Student: The target is the YjcQ protein from Lysinibacillus: MNKETIEKRKDLRMHLLIHLYEHYFKNKDKARYLRMKTEDIIADSETELAYKYLVDKGFVKNQSTSSITTLIITVDGIDFLESHILN

The starting nanobody, numbered sequentially along its chain, is: QVQLQESGGGLVQAGGSLRLSCTTSGLTSSIYNLSWFRQAPGEEREFVGAILWLVPITDYADSVKGRFTISRDNAKNTFYLQMNSLKTEDTAVYYCAARSIKSLLVGGEYDYWGQGTQVTVSS

This is the structural model for those sequences.
Amino acid sequence: MNKETIEKRKDLRMHLLIHLYEHYFKNKDKARYLRMKTEDIIADSETELAYKYLVDKGFVKNQSTSSITTLIITVDGIDFLESHILN
Amino acid sequence: QVQLQESGGGLVQAGGSLRLSCTTSGLTSSIYNLSWFRQAPGEEREFVGAILWLVPITDYADSVKGRFTISRDNAKNTFYLQMNSLKTEDTAVYYCAARSIKSLLVGGEYDYWGQGTQVTVSS
Repeated sequence: MNKETIEKRKDLRMHLLIHLYEHYFKNKDKARYLRMKTEDIIADSETELAYKYLVDKGFVKNQSTSSITTLIITVDGIDFLESHILN
Repeated sequence: QVQLQESGGGLVQAGGSLRLSCTTSGLTSSIYNLSWFRQAPGEEREFVGAILWLVPITDYADSVKGRFTISRDNAKNTFYLQMNSLKTEDTAVYYCAARSIKSLLVGGEYDYWGQGTQVTVSS
């Protein structure tokens, strides 16, 4: 395992968390949950592992059917991102 | 360094289709997303759509949903705007842009911009 792979995985986790943060705070959209096709998540194993990491860390909650996955950032995920912005 | 260059603009009749290309260089995993913007004469620059850099999650302005599609070809370092069912109000200079994670986190603007390509839709 090399540094570049580790950094790519860290960057991917941050990407996905930021995306959910932005979705959560969109004023035009009353739904805080992001709805995705489950197939779009599982098509790429790195993306699937990144979401699983965020869920296991407590930064994201998910619910999945065979066709639809919903995702929402948690308060802990929000606090984590805002700590990085302020510090 | 990150550079962006648009191509594929031109004149097209209403109802027609056009595909814009943005050739990229120097993009790293520190880039958050790529976007298309457009600006008509006398108007403010308008968001058209975006794609996340590390995953192909897209978002579109309501005015273009269902008509425009963003995609990319990593082997060619190029991302595209496929424009279908074009209307005269789609006439504008189209820009591609990229935003870093750092700029996003501090509420900043897009870091890198192309030069723009003219799209003219005639009736």

Tutor: Every structure and binding outcome here is computed, a prediction rather than a measurement.

Student: In the binder's CDR2, V55 rests against the target's L16. How does V55->A affect binding?

Tutor: Predicted binding improves greatly, making this the best design so far. A55 only grazes target L12, L16 and T47, but the neighbouring binder residue P56 now meets target D44, and contacts shift in CDR1 too. The smaller side chain probably lets the loop settle better against the target.

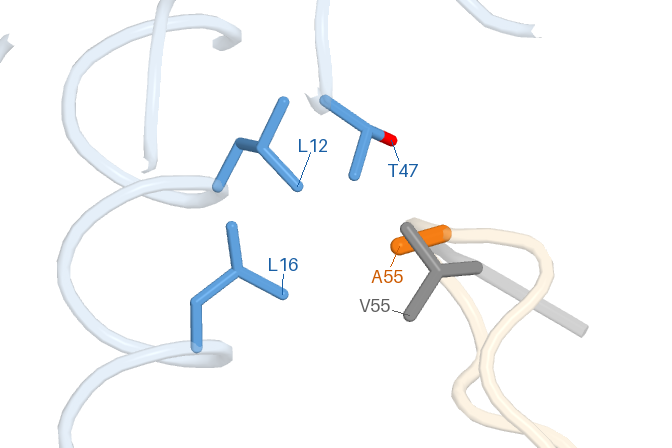
V55->A beside target L12, L16 and T47, with the old side chain gray, the new one orange and target residues blue. These views use one predicted model apiece and draw its polar contacts as dashes; some don't hold up in repeat predictions, and the text doesn't count them.

Student: Keeping A55, is there any benefit from I101->P in CDR3? The isoleucine lies against target H15.

Tutor: Yes, a predicted benefit, and the mutation is carried forward. P101 sits against target I18, as does the binder's L104, while the binder's R99 gains a salt bridge to target E22. A compact residue here may help position the rest of CDR3.

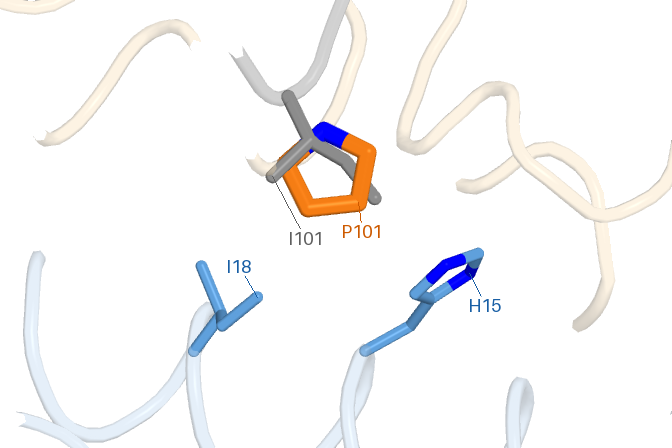
I101->P with target H15 and I18.

Student: In CDR1, S29 touches and hydrogen-bonds to target D11, and has a backbone hydrogen bond to target H15. What is the outcome of S29->K?

Tutor: No meaningful shift is predicted, so serine stays. K29 finds no lasting partner, and the binder's P101 loses touch with target I18. The serine's bonds apparently contribute little.

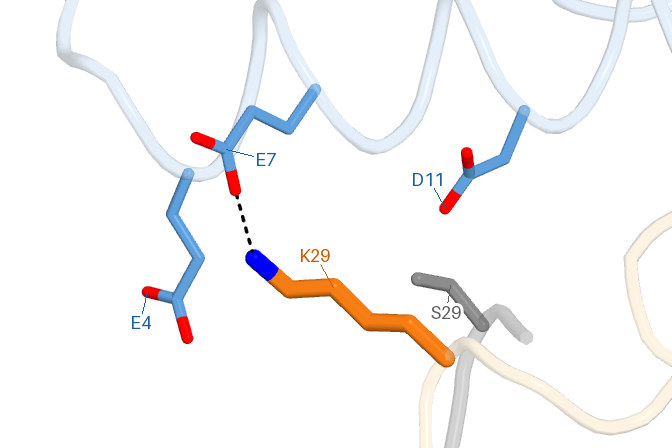
S29->K near target E4, E7 and D11.

Student: P56 in CDR2 leans on target D44. Does P56->H reduce binding?

Tutor: Yes, the prediction is far worse, and the mutation is dropped. No reliable placement of the binder emerges, so there are no new contacts to interpret. Proline restricts the backbone, and the loop may depend on that shape.

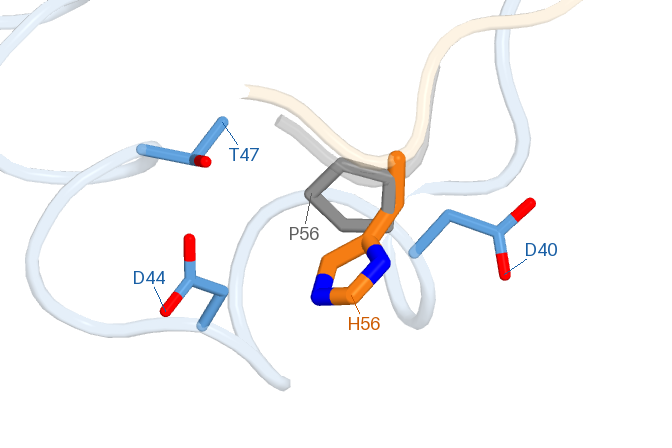
P56->H near target D40, D44 and T47.

Student: Next door, the binder's I57 contacts target M36. Before I put I57->H on an order sheet, does it hurt binding?

Tutor: Yes, predicted binding suffers, so isoleucine stays. H57 reaches target L16, H19, M36 and Y51, even hydrogen-bonding to Y51. However, the binder loses its P56 contact with target D44 and hydrogen bonds from S29 to target H15 and D59 to target H19. Accommodating the ring may pull other residues out of place.

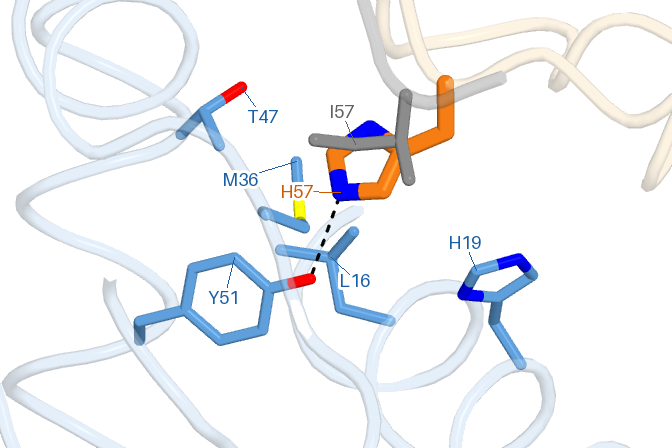
I57->H among target L16, H19, M36, T47 and Y51.

Student: L54 in CDR2 nestles against target D11, L12 and H15. Does binding rise with L54->V?

Tutor: No, it falls sharply in the prediction, and leucine is kept. The complex has no dependable arrangement. Valine is also hydrophobic, but it is shorter and branches next to the backbone, so it probably cannot fill the same space.

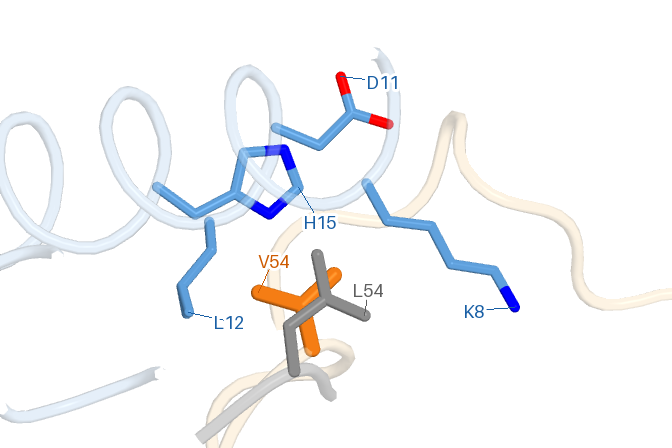
L54->V with target K8, D11, L12 and H15.

Student: How do I31->V, L52->K and P101->F together affect binding? Binder I31 in CDR1 brushes target H15, L52 in CDR2 lies on target H19, and P101 meets target I18.

Tutor: Predicted binding suffers badly, with no trustworthy binding position, and none is retained. Lysine could bury a charge and phenylalanine could crowd CDR3, but this design cannot tell us which mutation is responsible.

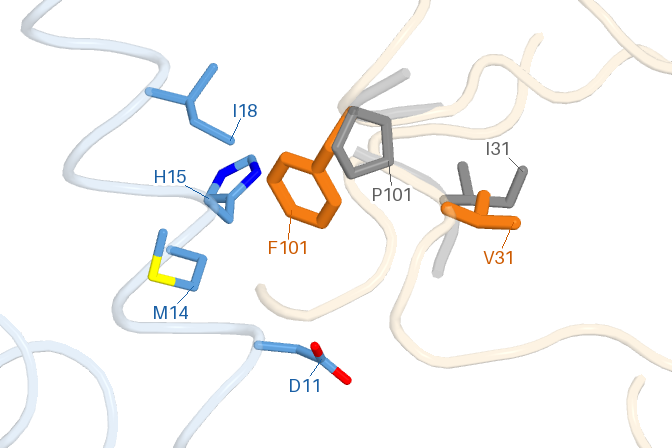
P101->F and I31->V near target D11, M14, H15 and I18.

Student: Is there any benefit from S29->I, Y32->R and L105->N? Binder S29 bonds to target D11 and H15. Y32 in CDR1 lies against target H15, I18 and H19, hydrogen-bonding to E22 and the H19 backbone. L105 in CDR3 contacts target I85 and L86.

Tutor: None. The set is a large predicted liability and is discarded. The binder's placement becomes uncertain. Losing the tyrosine's ring and hydrogen bonds is a plausible cause, as is putting polar asparagine against hydrophobic residues, but the effects cannot be separated.

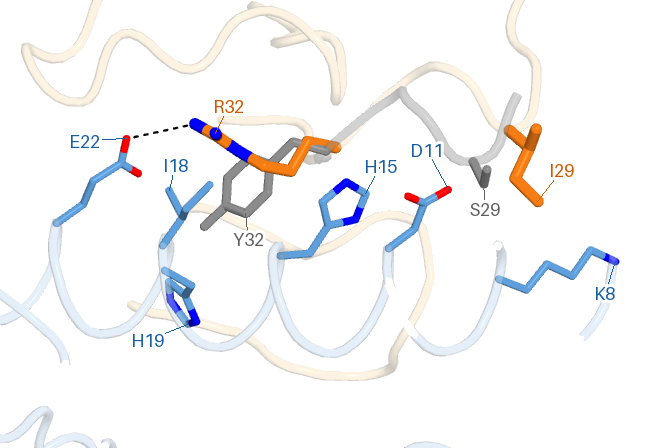
Y32->R and S29->I near target D11, H15, I18, H19 and E22.

Student: D59 in CDR2 touches target H19 and hydrogen-bonds to it. What is the outcome of D59->S?

Tutor: A large predicted reduction, so aspartate stays. S59 makes no steady contact, and the binder's S29 loses its backbone bond to target H15. Serine is shorter and uncharged, which suggests that the histidine is better served by the carboxylate's reach or charge.

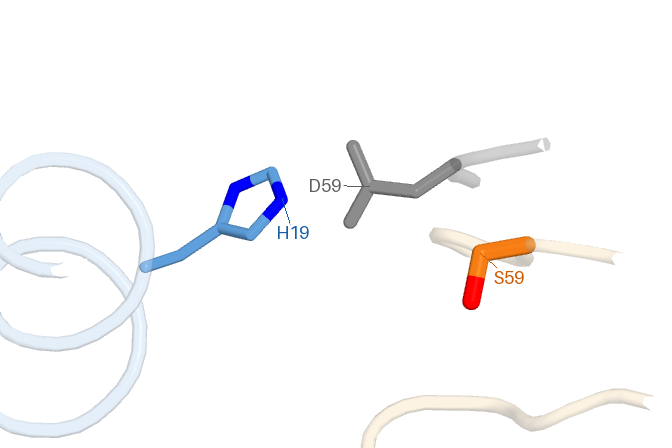
D59->S beside target H19.

Student: Does combining N33->D, P101->T and L104->A reduce binding? Binder N33 in CDR1 has no regular target partner, P101 rests on target I18, and L104 in CDR3 contacts target I18, E22 and I85.

Tutor: No, it increases predicted binding, and all three enter the best design so far. D33 remains out of contact, T101 touches and hydrogen-bonds to target H15, and A104 only skims target I18 and E22. The binder's L105 now lies on target I18. The new hydrogen bond or reduced crowding could explain the gain, but this design alone cannot distinguish them.

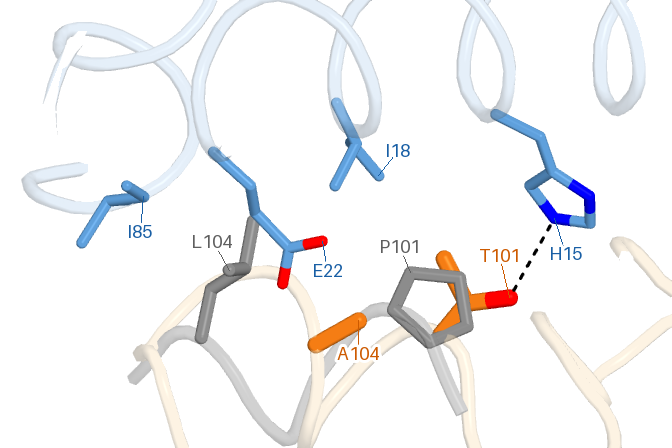
L104->A and P101->T with target H15, I18, E22 and I85.

Student: Would ordering L54->Q, I57->Y and V106->Y together hurt binding? Binder L54 now fits against target K8, D11, L12 and H15, I57 meets target M36, and V106 in CDR3 grazes target I85.

Tutor: Yes, predicted binding suffers greatly, and the set is left behind. Y57 contacts target H19, L34 and M36, and Y106 lies against target I85, but Q54 makes only faint contacts. The binder's P56 and D59 also lose their hold on target D44 and H19, respectively. A looser fit at 54 and a disruptive ring at 57 would both agree with the earlier single mutations, though neither is isolated here.

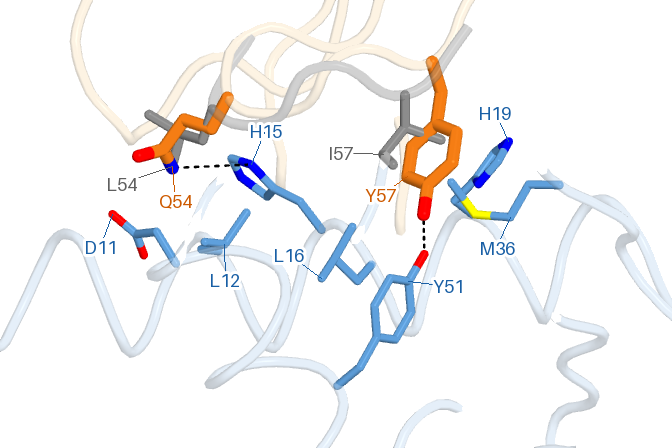
L54->Q and I57->Y near target D11, L12, H15, H19 and M36.

Student: The binder's T101 touches and hydrogen-bonds to target H15. Does binding rise if we go back with T101->P?

Tutor: No, it stays flat in the prediction, and threonine remains. P101 touches H15 without the hydrogen bond, while the binder's L105 moves from target I18 to Y21 and L81. That bond therefore seems dispensable, and an unlikely source of the three-mutation gain.

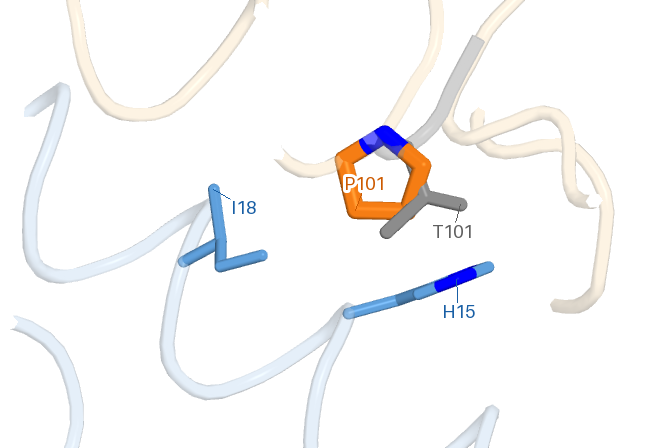
T101->P with target H15 and I18.

Student: The binder's D33 has no steady contact with the target. What effect does the reversal D33->N have?

Tutor: Predicted binding is essentially unaltered, and D33 stays. Asparagine makes no lasting contact either. Since undoing either 33 or 101 changes little, L104->A is the likeliest source of that earlier gain, perhaps by relieving crowding. This remains an inference, because it is not examined alone.

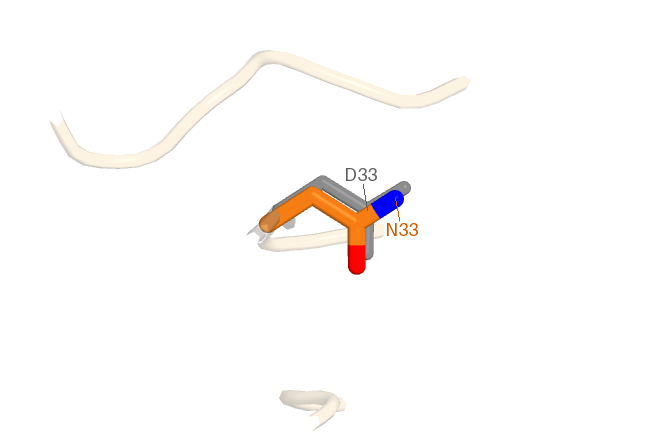
D33->N, with no target residue close enough to be drawn.

Student: The binder's L34 in CDR1 also lacks a target partner. Any benefit from L34->I?

Tutor: No benefit and no harm are predicted, so leucine is retained. I34 likewise stays out of contact. Exchanging similar hydrophobic residues away from the interface probably leaves the binding surface much as it was.

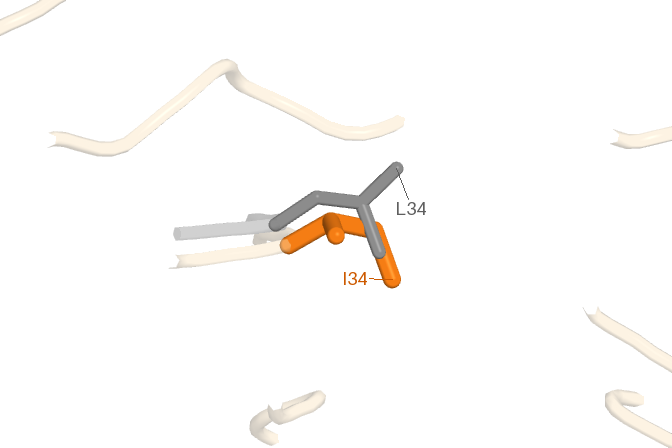
L34->I, with no target residue near enough to show.

Student: In the best design so far, L105 lies against target I18. What is the outcome of L105->W?

Tutor: A predicted reduction, so the mutation is not kept. W105 contacts target H84 and I85 instead of I18. The large ring may be unable to occupy leucine's place, and its new contacts apparently do not compensate.

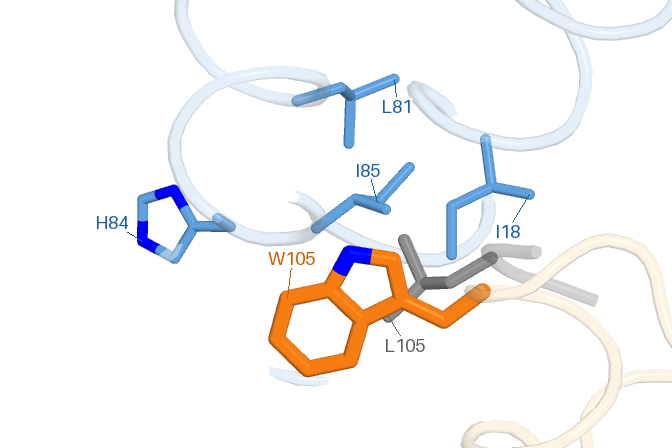
L105->W near target I18, L81, H84 and I85.

Student: The binder's S29 now only brushes target D11 and H15. Does S29->K reduce binding in this setting?

Tutor: No, predicted binding holds, and serine again stays. This time K29 forms a salt bridge with target E7. An exposed charge pair competes with water, which may explain why it brings no clear gain.

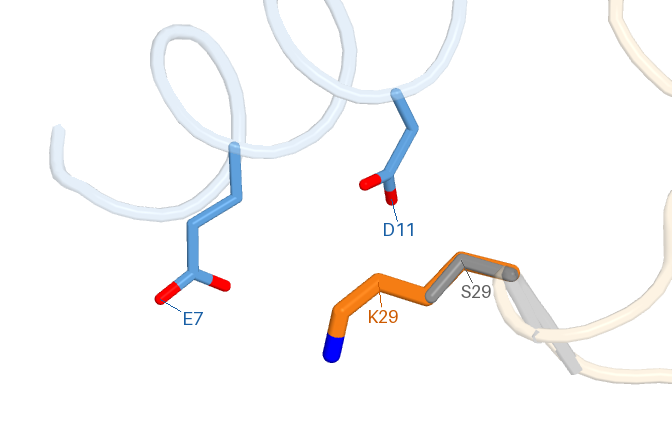
S29->K near target E7 and D11.

Student: Before I order L54->H, P56->R and D59->T together, do they hurt binding? Binder L54 contacts target K8, D11, L12 and H15, P56 meets target D44, and D59 touches and hydrogen-bonds to target H19.

Tutor: Yes, predicted binding suffers heavily, and none is carried forward. H54 keeps target K8, D11 and L12 but loses H15. R56 forms a salt bridge with target D40, and T59 still hydrogen-bonds to target H19 without lying against it. These polar interactions apparently cannot replace the original CDR2 fit. Each position has also done badly with a single mutation, so the loss may be shared.

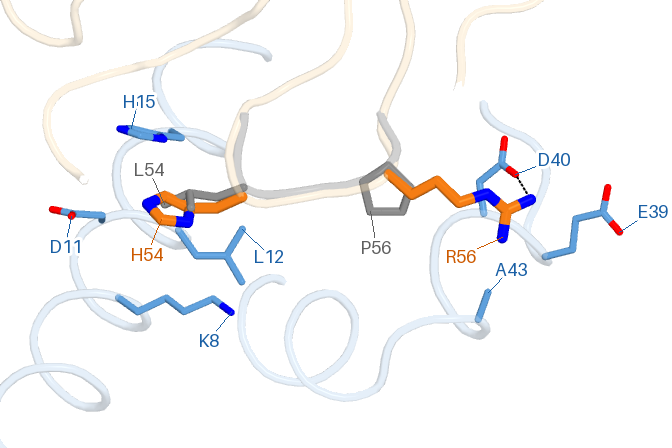
L54->H and P56->R near target K8, D11, L12, H15 and D40.

Student: Does binding rise with Y32->F, L54->I and P56->G? Binder Y32 lies on target H15, I18 and H19 and bonds to E22 and the H19 backbone. L54 contacts target K8, D11, L12 and H15, and P56 meets target D44.

Tutor: No, it falls steeply in the prediction, and the set is dropped. F32 keeps the ring contacts but, lacking a hydroxyl, loses the hydrogen bonds. I54 no longer reaches target K8, and G56 has no steady partner and probably loosens the loop. Any of these modest chemical changes could contribute.

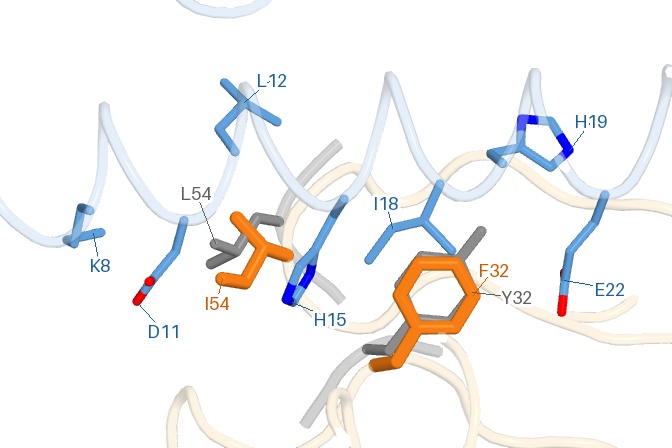
Y32->F and L54->I with target K8, D11, L12, H15, I18, H19 and E22.

Student: Which design is best overall?

Tutor: The one carrying N33->D, V55->A, I101->T and L104->A. It is predicted to bind far better than the start, with a confidently modelled interface. Its sequence is: QVQLQESGGGLVQAGGSLRLSCTTSGLTSSIYDLSWFRQAPGEEREFVGAILWLAPITDYADSVKGRFTISRDNAKNTFYLQMNSLKTEDTAVYYCAARSTKSALVGGEYDYWGQGTQVTVSS

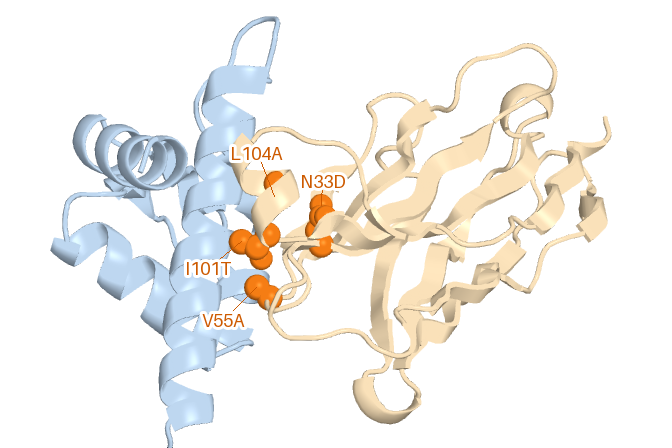
The final complex, with the target pale blue, the binder pale orange and side chains that differ from the start as orange spheres.

Student: What does this target want from a binder?

Tutor: The predictions favor a close fit along the helical surface bearing target D11, L12, H15, I18, H19 and E22. The clearest evidence is in the binder's CDR2: leucine at 54 against target K8, D11, L12 and H15, a small alanine at 55, proline at 56 against target D44, isoleucine at 57 against target M36, and aspartate at 59 bonding to target H19.

Binder Y32 supplies both a ring and hydrogen bonds, and L52 covers target H19, although both are changed only alongside other mutations. In CDR3, the favored arrangement has R99 paired with target E22, a compact threonine or proline at 101, probably a small residue at 104, and leucine at 105 against target I18. Binder positions 29, 33 and 34 tolerate the single mutations tried.

The predictions argue against shortening L54 or D59, replacing P56, or putting rings at 57 and 105. Extra contacts and salt bridges do not guarantee a gain here, and making room appears more useful than adding bulk.